A methionine on a helix of the target, a bacterial DUF1858 domain-containing protein, lay at the heart of the site, where leucines and an arginine from the starting nanobody met it.

Target sequence: MQEPGETQPETSGTNKVNITKEMTTGEVTEKYPATREVFSKHFGKSCFDCPAFGTEDVNLACMMHNTDVEMFVSELIEAAQKELDSKAS

Starting nanobody: QVQLQESGGGLVQPGGSLRLSCAASGSISKFNLMGWYRQDPGKGRELVALINIYGYTRYAGSVKGRFTISRDNAKNTVYLEMSSLKPEDTAVYYCNAVQRIRPGSYQEFWGQGTQVTVSS

Predicted structure:
Amino acid sequence: MQEPGETQPETSGTNKVNITKEMTTGEVTEKYPATREVFSKHFGKSCFDCPAFGTEDVNLACMMHNTDVEMFVSELIEAAQKELDSKAS
Amino acid sequence: QVQLQESGGGLVQPGGSLRLSCAASGSISKFNLMGWYRQDPGKGRELVALINIYGYTRYAGSVKGRFTISRDNAKNTVYLEMSSLKPEDTAVYYCNAVQRIRPGSYQEFWGQGTQVTVSS
């Protein structure tokens, strides 16, 4: 039984989220399932039905959906980190 | 080297229709994304419609149901079919094309614009 030892770790090396605009939308959603809600929020739920979903990079997807990529990546990271935090024991 | 040339603009009465065309030259590669933007004097360009290489489309809410974007990949051309035109659609319409340089990195190209005026 182990307590989390860090009260405020800023840059822990464990369970670090890695999301960049060069990653494909498939890589992001497969690695971090909680990010699907961010895609749904900004791109609409039907984006998952497009054959191109999963194969295009996040940057191009943002261009297609008229979405600011820096903001979008920040939201992806936040959702992924929240999911990882909720699974830690 | 890539040049985009719009055509089809003009003056039309409210409720009328226009078809804009944009032909791309100077590239043998297809564009990942093509689209139309519009701009009033003194304002920024706003998105009207986008179409990706697979034919999937996006529209601004103000034009959805009235405008249709399409592309002819063999001719390297994008079209905007505009119907039920309103005075609010009056603007300069710009063609835009996006081409991948490398993963996550793209180059944008813009046309010179074509004027659409909706007036009684």

All structures and binding changes described here were computed, not observed. Numbering runs sequentially along each chain, without an antibody scheme.

That methionine, Met64, formed a nonpolar helical patch with the target's Leu60 and Met63. Target loops supplied Cys50, Pro51 and Ala52, facing the binder's CDR2, and Asp57, facing CDR3. Each trial made swaps in the template, the best binder so far, and was judged against it. Only improvements were carried forward.

The first trial paired p.Asn52Tyr in CDR2 with p.Gly104Leu in CDR3, and the predicted effect on binding was unfavorable. Asn52 had grazed the target's Ala52 and Met64, while the Gly104 backbone had hydrogen-bonded to target Asp57 and Asn59. The variant could not be placed reliably, and either bulkier side chain might have been responsible.

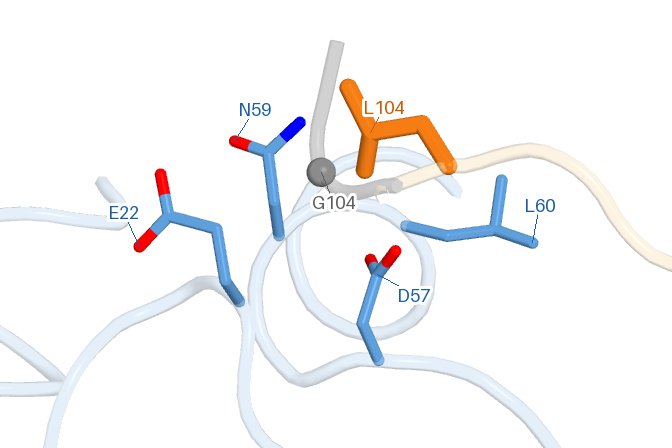
The p.Gly104Leu swap, old residue in gray and new in orange, with target Glu22, Asp57, Asn59 and Leu60 in blue. These views use one predicted model apiece and draw its polar contacts as dashes; the text follows the consensus of the predictions, so the two can differ.

For p.Tyr54Phe in CDR2, the computed verdict was steady binding. Both rings rested against the target's Ala52, suggesting that the tyrosine hydroxyl contributed little.

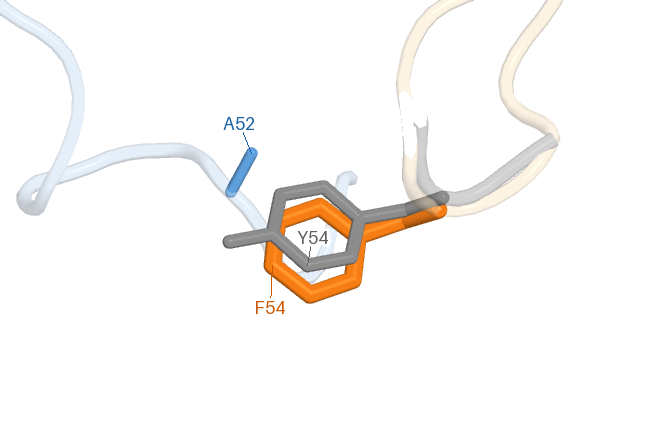
The p.Tyr54Phe swap beside target Ala52.

Modeling suggested that, upon p.Leu33Val in CDR1, the binder lost affinity. Leucine had nestled against the target's Met63 and Met64, whereas the variant found no dependable binding position. Valine, shorter and branched nearer the backbone, may have fallen short of the methionines.

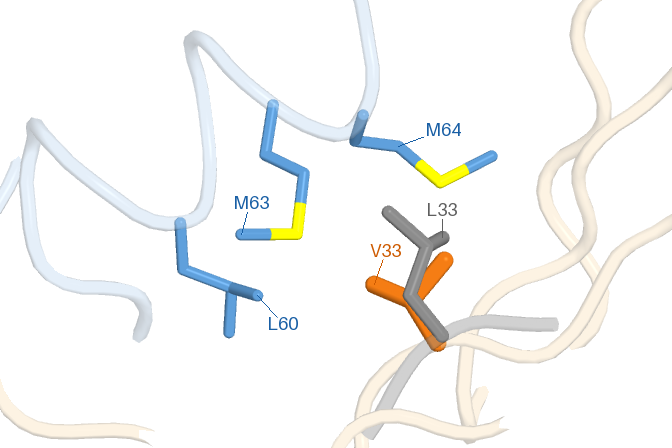
The p.Leu33Val swap with target Leu60, Met63 and Met64.

The p.Thr57Tyr mutant was expected to bind much as the template did. This CDR2 position only brushed the target's Met64 with either side chain, so the added ring apparently found nothing useful to cover.

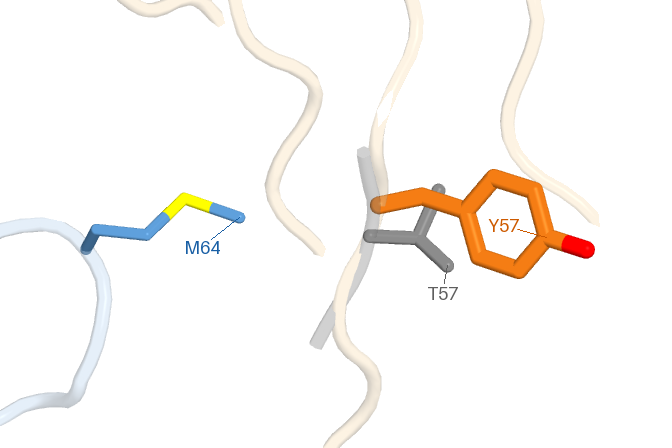
The p.Thr57Tyr swap near target Met64.

Carrying p.Pro103Ala in CDR3, the binder was predicted to attach about as firmly as before. Proline and alanine both skimmed the target's Glu22 and Asp57, and the loop seemed not to need proline's rigidity here.

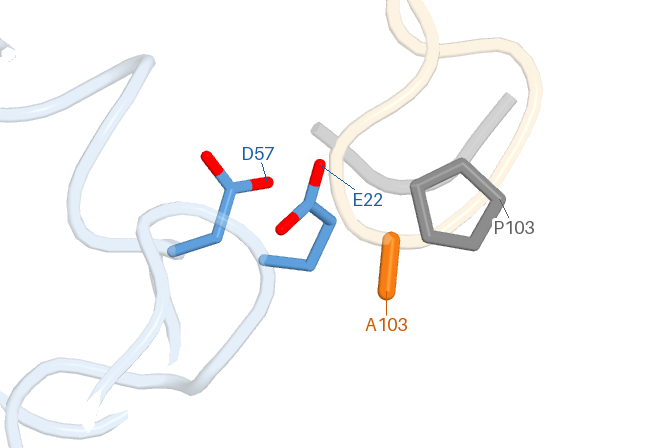
The p.Pro103Ala swap with target Glu22 and Asp57.

With p.Asn52Met installed, the nanobody was modeled as an inferior binder. Asparagine had lightly touched the target's Ala52 and Met64, and no trustworthy arrangement emerged with methionine. A long, nonpolar side chain may have been hard to accommodate, even beside nonpolar neighbors.

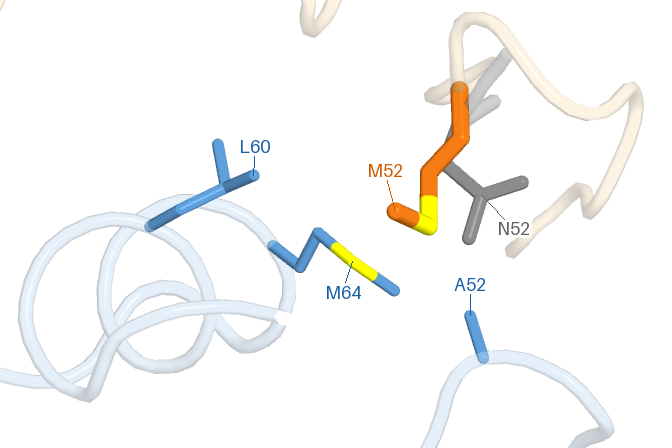
The p.Asn52Met swap among target Ala52, Leu60 and Met64.

Together, p.Ser105Tyr and p.Glu108Gln in CDR3 had a favorable predicted effect on binding, and both entered the template. Serine had scarcely reached the target's Asn59, but tyrosine lay against target Lys21 and Glu22 and hydrogen-bonded to the latter. Tyrosine suits such charged neighbors because its ring can cover their carbon stems while its hydroxyl finds a polar partner. Binder position 108 made no lasting contact before or after, so tyrosine was the likelier contributor, though this trial did not separate them.

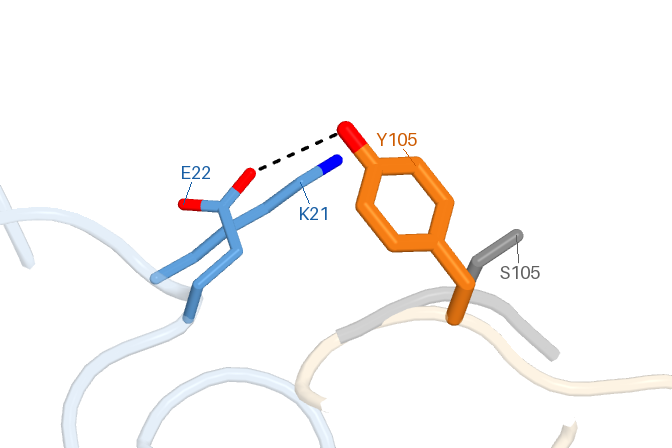
The p.Ser105Tyr swap with target Lys21 and Glu22.

The computed verdict on p.Tyr56Arg in CDR2 was greatly worsened binding. Tyrosine had leaned on the target's Cys50 and Pro51, and the arginine variant had no convincing placement. Aromatic rings stack well on proline, and a flexible, charged chain was probably a poor substitute.

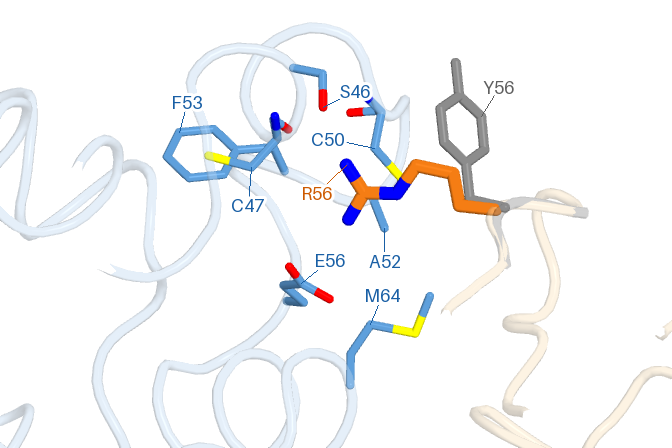
The p.Tyr56Arg variant laid onto the earlier design's pose, near target residues including Cys50, Ala52 and Phe53.

Upon p.Tyr105Gln, the modeling suggested, the binder lost affinity. Glutamine kept neither the packing against target Lys21 and Glu22 nor the hydrogen bond. Because the binder's Gln108 was still present, this supported a contribution from the tyrosine itself.

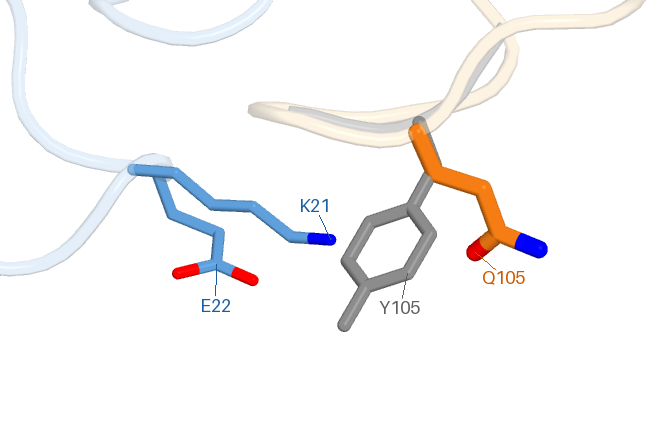
The p.Tyr105Gln swap beside target Lys21 and Glu22.

The p.Leu33Thr mutant was expected to bind far less avidly than the template. Leucine had spanned the target's Leu60, Met63 and Met64, and without it the complex became uncertain. Threonine has valine's short, branched shape but bears a hydroxyl, plausibly adding a polar mismatch to poor reach.

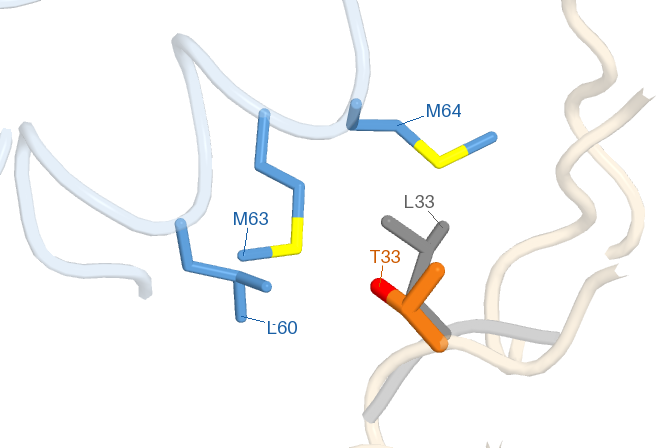
The p.Leu33Thr swap facing target Leu60, Met63 and Met64.

Carrying p.Arg100Thr in CDR3, the binder was predicted to attach much less firmly. Arginine had merely grazed the target's Asp57, and threonine made no consistent contact. The larger changes lay elsewhere: binder Gly104 lost its backbone hydrogen bond to target Asp57, and binder Tyr105 lost both its packing and its hydrogen bond with target Glu22. Arginine may therefore have held the loop in shape or complemented these acidic residues, roles that direct contacts alone would not reveal.

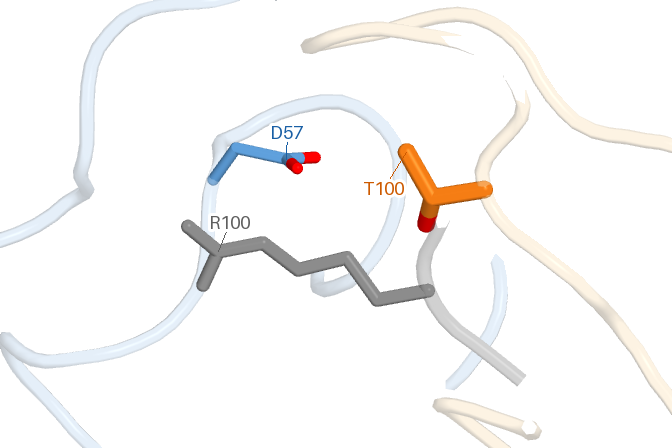
The p.Arg100Thr swap near target Asp57.

With p.Tyr106His installed in CDR3, the nanobody came out as an inferior binder in the prediction. Histidine kept the hydrogen bond to target Asp57 and the packing against Leu60 and Met63, but rested on the target's Asn59 instead of Asp57. Farther away, binder Tyr54 lost contact with target Pro51. The smaller, more polar ring may have shifted how the nanobody sat.

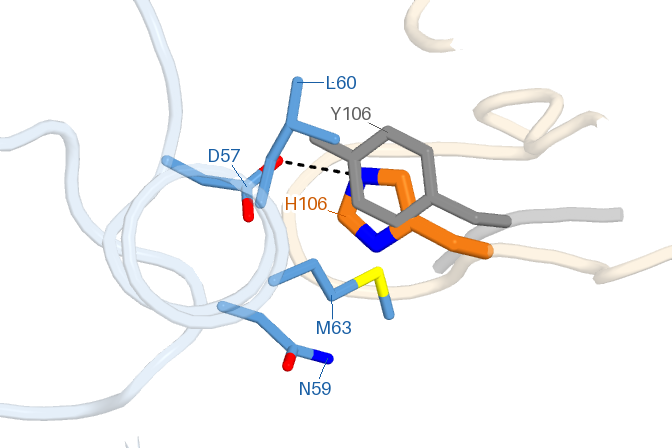
The p.Tyr106His swap with target Asp57, Asn59, Leu60 and Met63.

The predicted effect of p.Arg58Asn in CDR2 was favorable, and the swap joined the template. Arginine had lain along the target's Met64 and His65, whereas asparagine hydrogen-bonded to the Met64 backbone. A short amide gives up little flexibility when fixed in place, which may have made this the better trade.

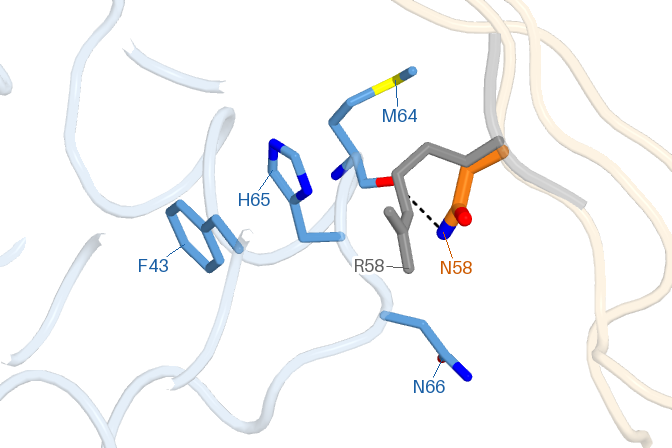
The p.Arg58Asn swap with target Phe43, Met64, His65 and Asn66.

For p.Asn52Asp, the modeled verdict was essentially unchanged binding. Asparagine had by now been brushing the target's Cys50 and Met64, and aspartate brushed only Met64. A negative charge seemed acceptable when the side chain stayed small and polar.

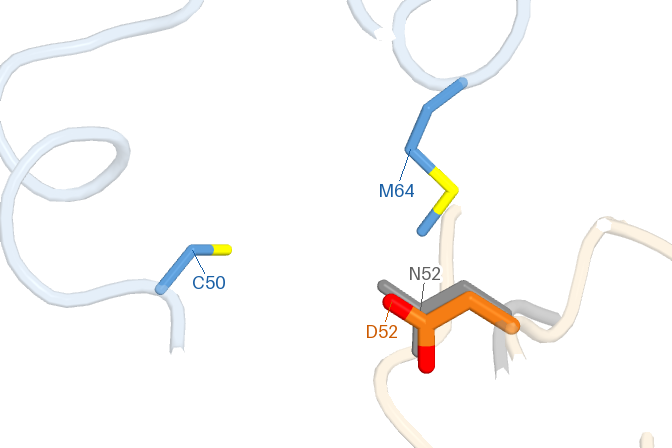
The p.Asn52Asp swap near target Cys50 and Met64.

Modeling indicated that p.Asn52Leu cost the binder a great deal of affinity. Leucine turned a glancing touch on target Met64 into real packing, yet binder Tyr54 came away from target Pro51. As with methionine here, nonpolar bulk may have disturbed the seating of CDR2. A new contact need not be a net gain.

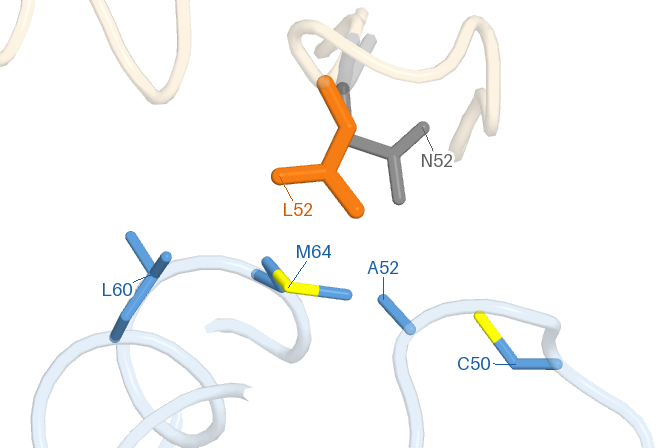
The p.Asn52Leu swap among target Cys50, Ala52, Leu60 and Met64.

The p.Val98Pro mutant was expected to bind more avidly than the template, and replaced it. Valine in CDR3 had hardly reached the target's Met63, while proline settled against it. The ring offered a nonpolar surface suited to methionine and may also have stiffened the base of the loop.

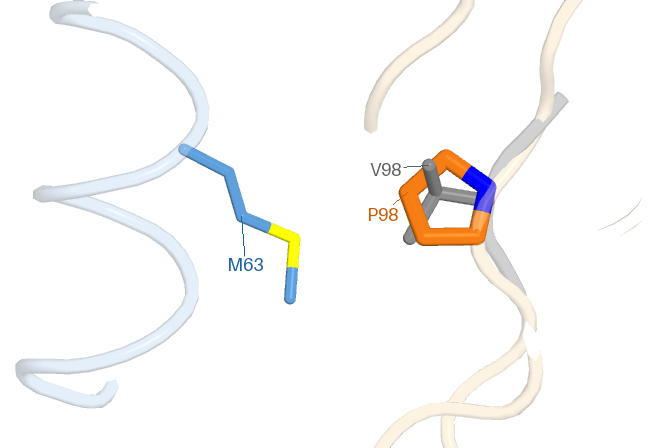
The p.Val98Pro swap beside target Met63.

Carrying p.Leu33Phe and p.Asn58Tyr, the binder was predicted to attach far less firmly. Leucine had covered the target's Leu60, Met63 and Met64, and asparagine had bonded to the Met64 backbone. No reliable complex emerged with the aromatic pair. Crowding was plausible, but neither swap could be blamed alone.

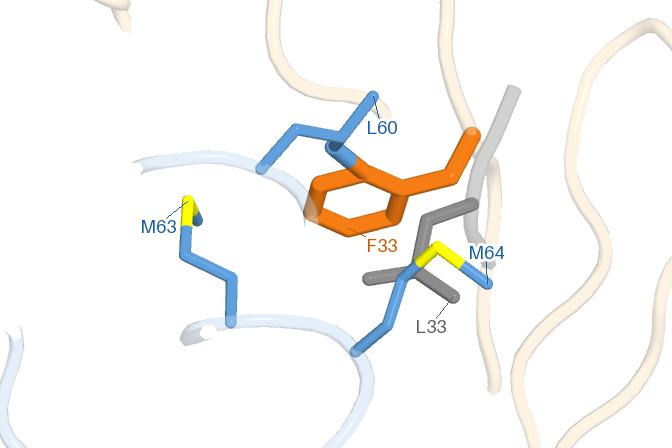
The p.Leu33Phe swap with target Leu60, Met63 and Met64.

With p.Asn58Arg and p.Tyr105Leu installed, the nanobody was computed to be a markedly inferior binder. Arginine returned to the target's Met64 and His65 without the backbone hydrogen bond, and leucine kept none of tyrosine's hold on target Lys21 and Glu22. The earlier single swaps at these positions suggested that both losses mattered.

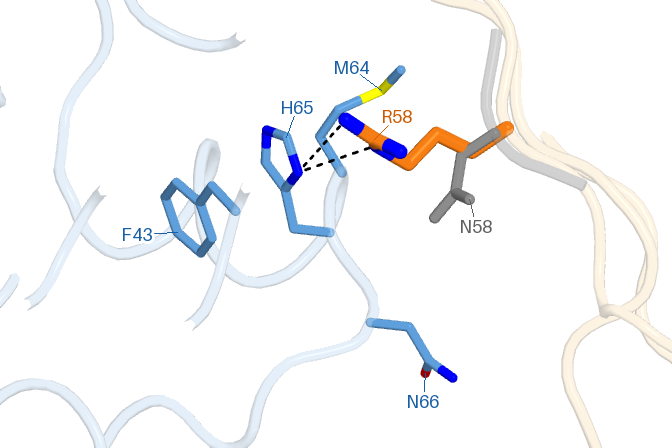
The p.Asn58Arg swap with target Phe43, Met64, His65 and Asn66.

The best design overall carried p.Arg58Asn, p.Val98Pro, p.Ser105Tyr and p.Glu108Gln. It was predicted to bind far better than the starting nanobody, with a confidently modeled interface.

Final nanobody: QVQLQESGGGLVQPGGSLRLSCAASGSISKFNLMGWYRQDPGKGRELVALINIYGYTNYAGSVKGRFTISRDNAKNTVYLEMSSLKPEDTAVYYCNAPQRIRPGYYQQFWGQGTQVTVSS

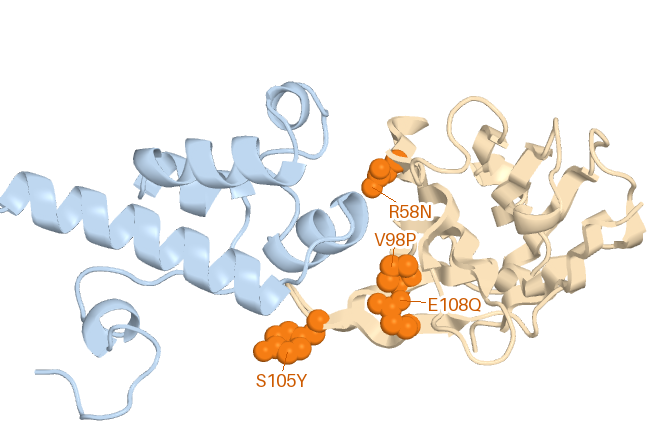
The whole final complex, with the target in pale blue, the binder in pale orange and side chains that differ from the start as orange spheres.

Against this target, the predictions favored closely fitted nonpolar cover for its Leu60, Met63 and Met64, supplied by the binder's Leu33, Leu50 and Pro98. Around that core they favored aromatic rings on the binder: tyrosine or phenylalanine at 54 and Tyr56 against the target's Cys50 to Ala52 loop, Tyr105 against its Lys21 and Glu22, and Tyr106 bridging its Asp57 and the helix. The preferred design also hydrogen-bonded through Asn58 to the target's Met64 backbone, and through the Gly104 backbone to target Asp57 and Asn59, apparently with support from binder Arg100.

In the binder, the predictions disfavored shortening Leu33, putting arginine at 56, or replacing Arg100, Tyr105 or Tyr106 with the smaller residues tried. They also favored keeping position 52 small and polar, even where a nonpolar side chain could touch more of the target.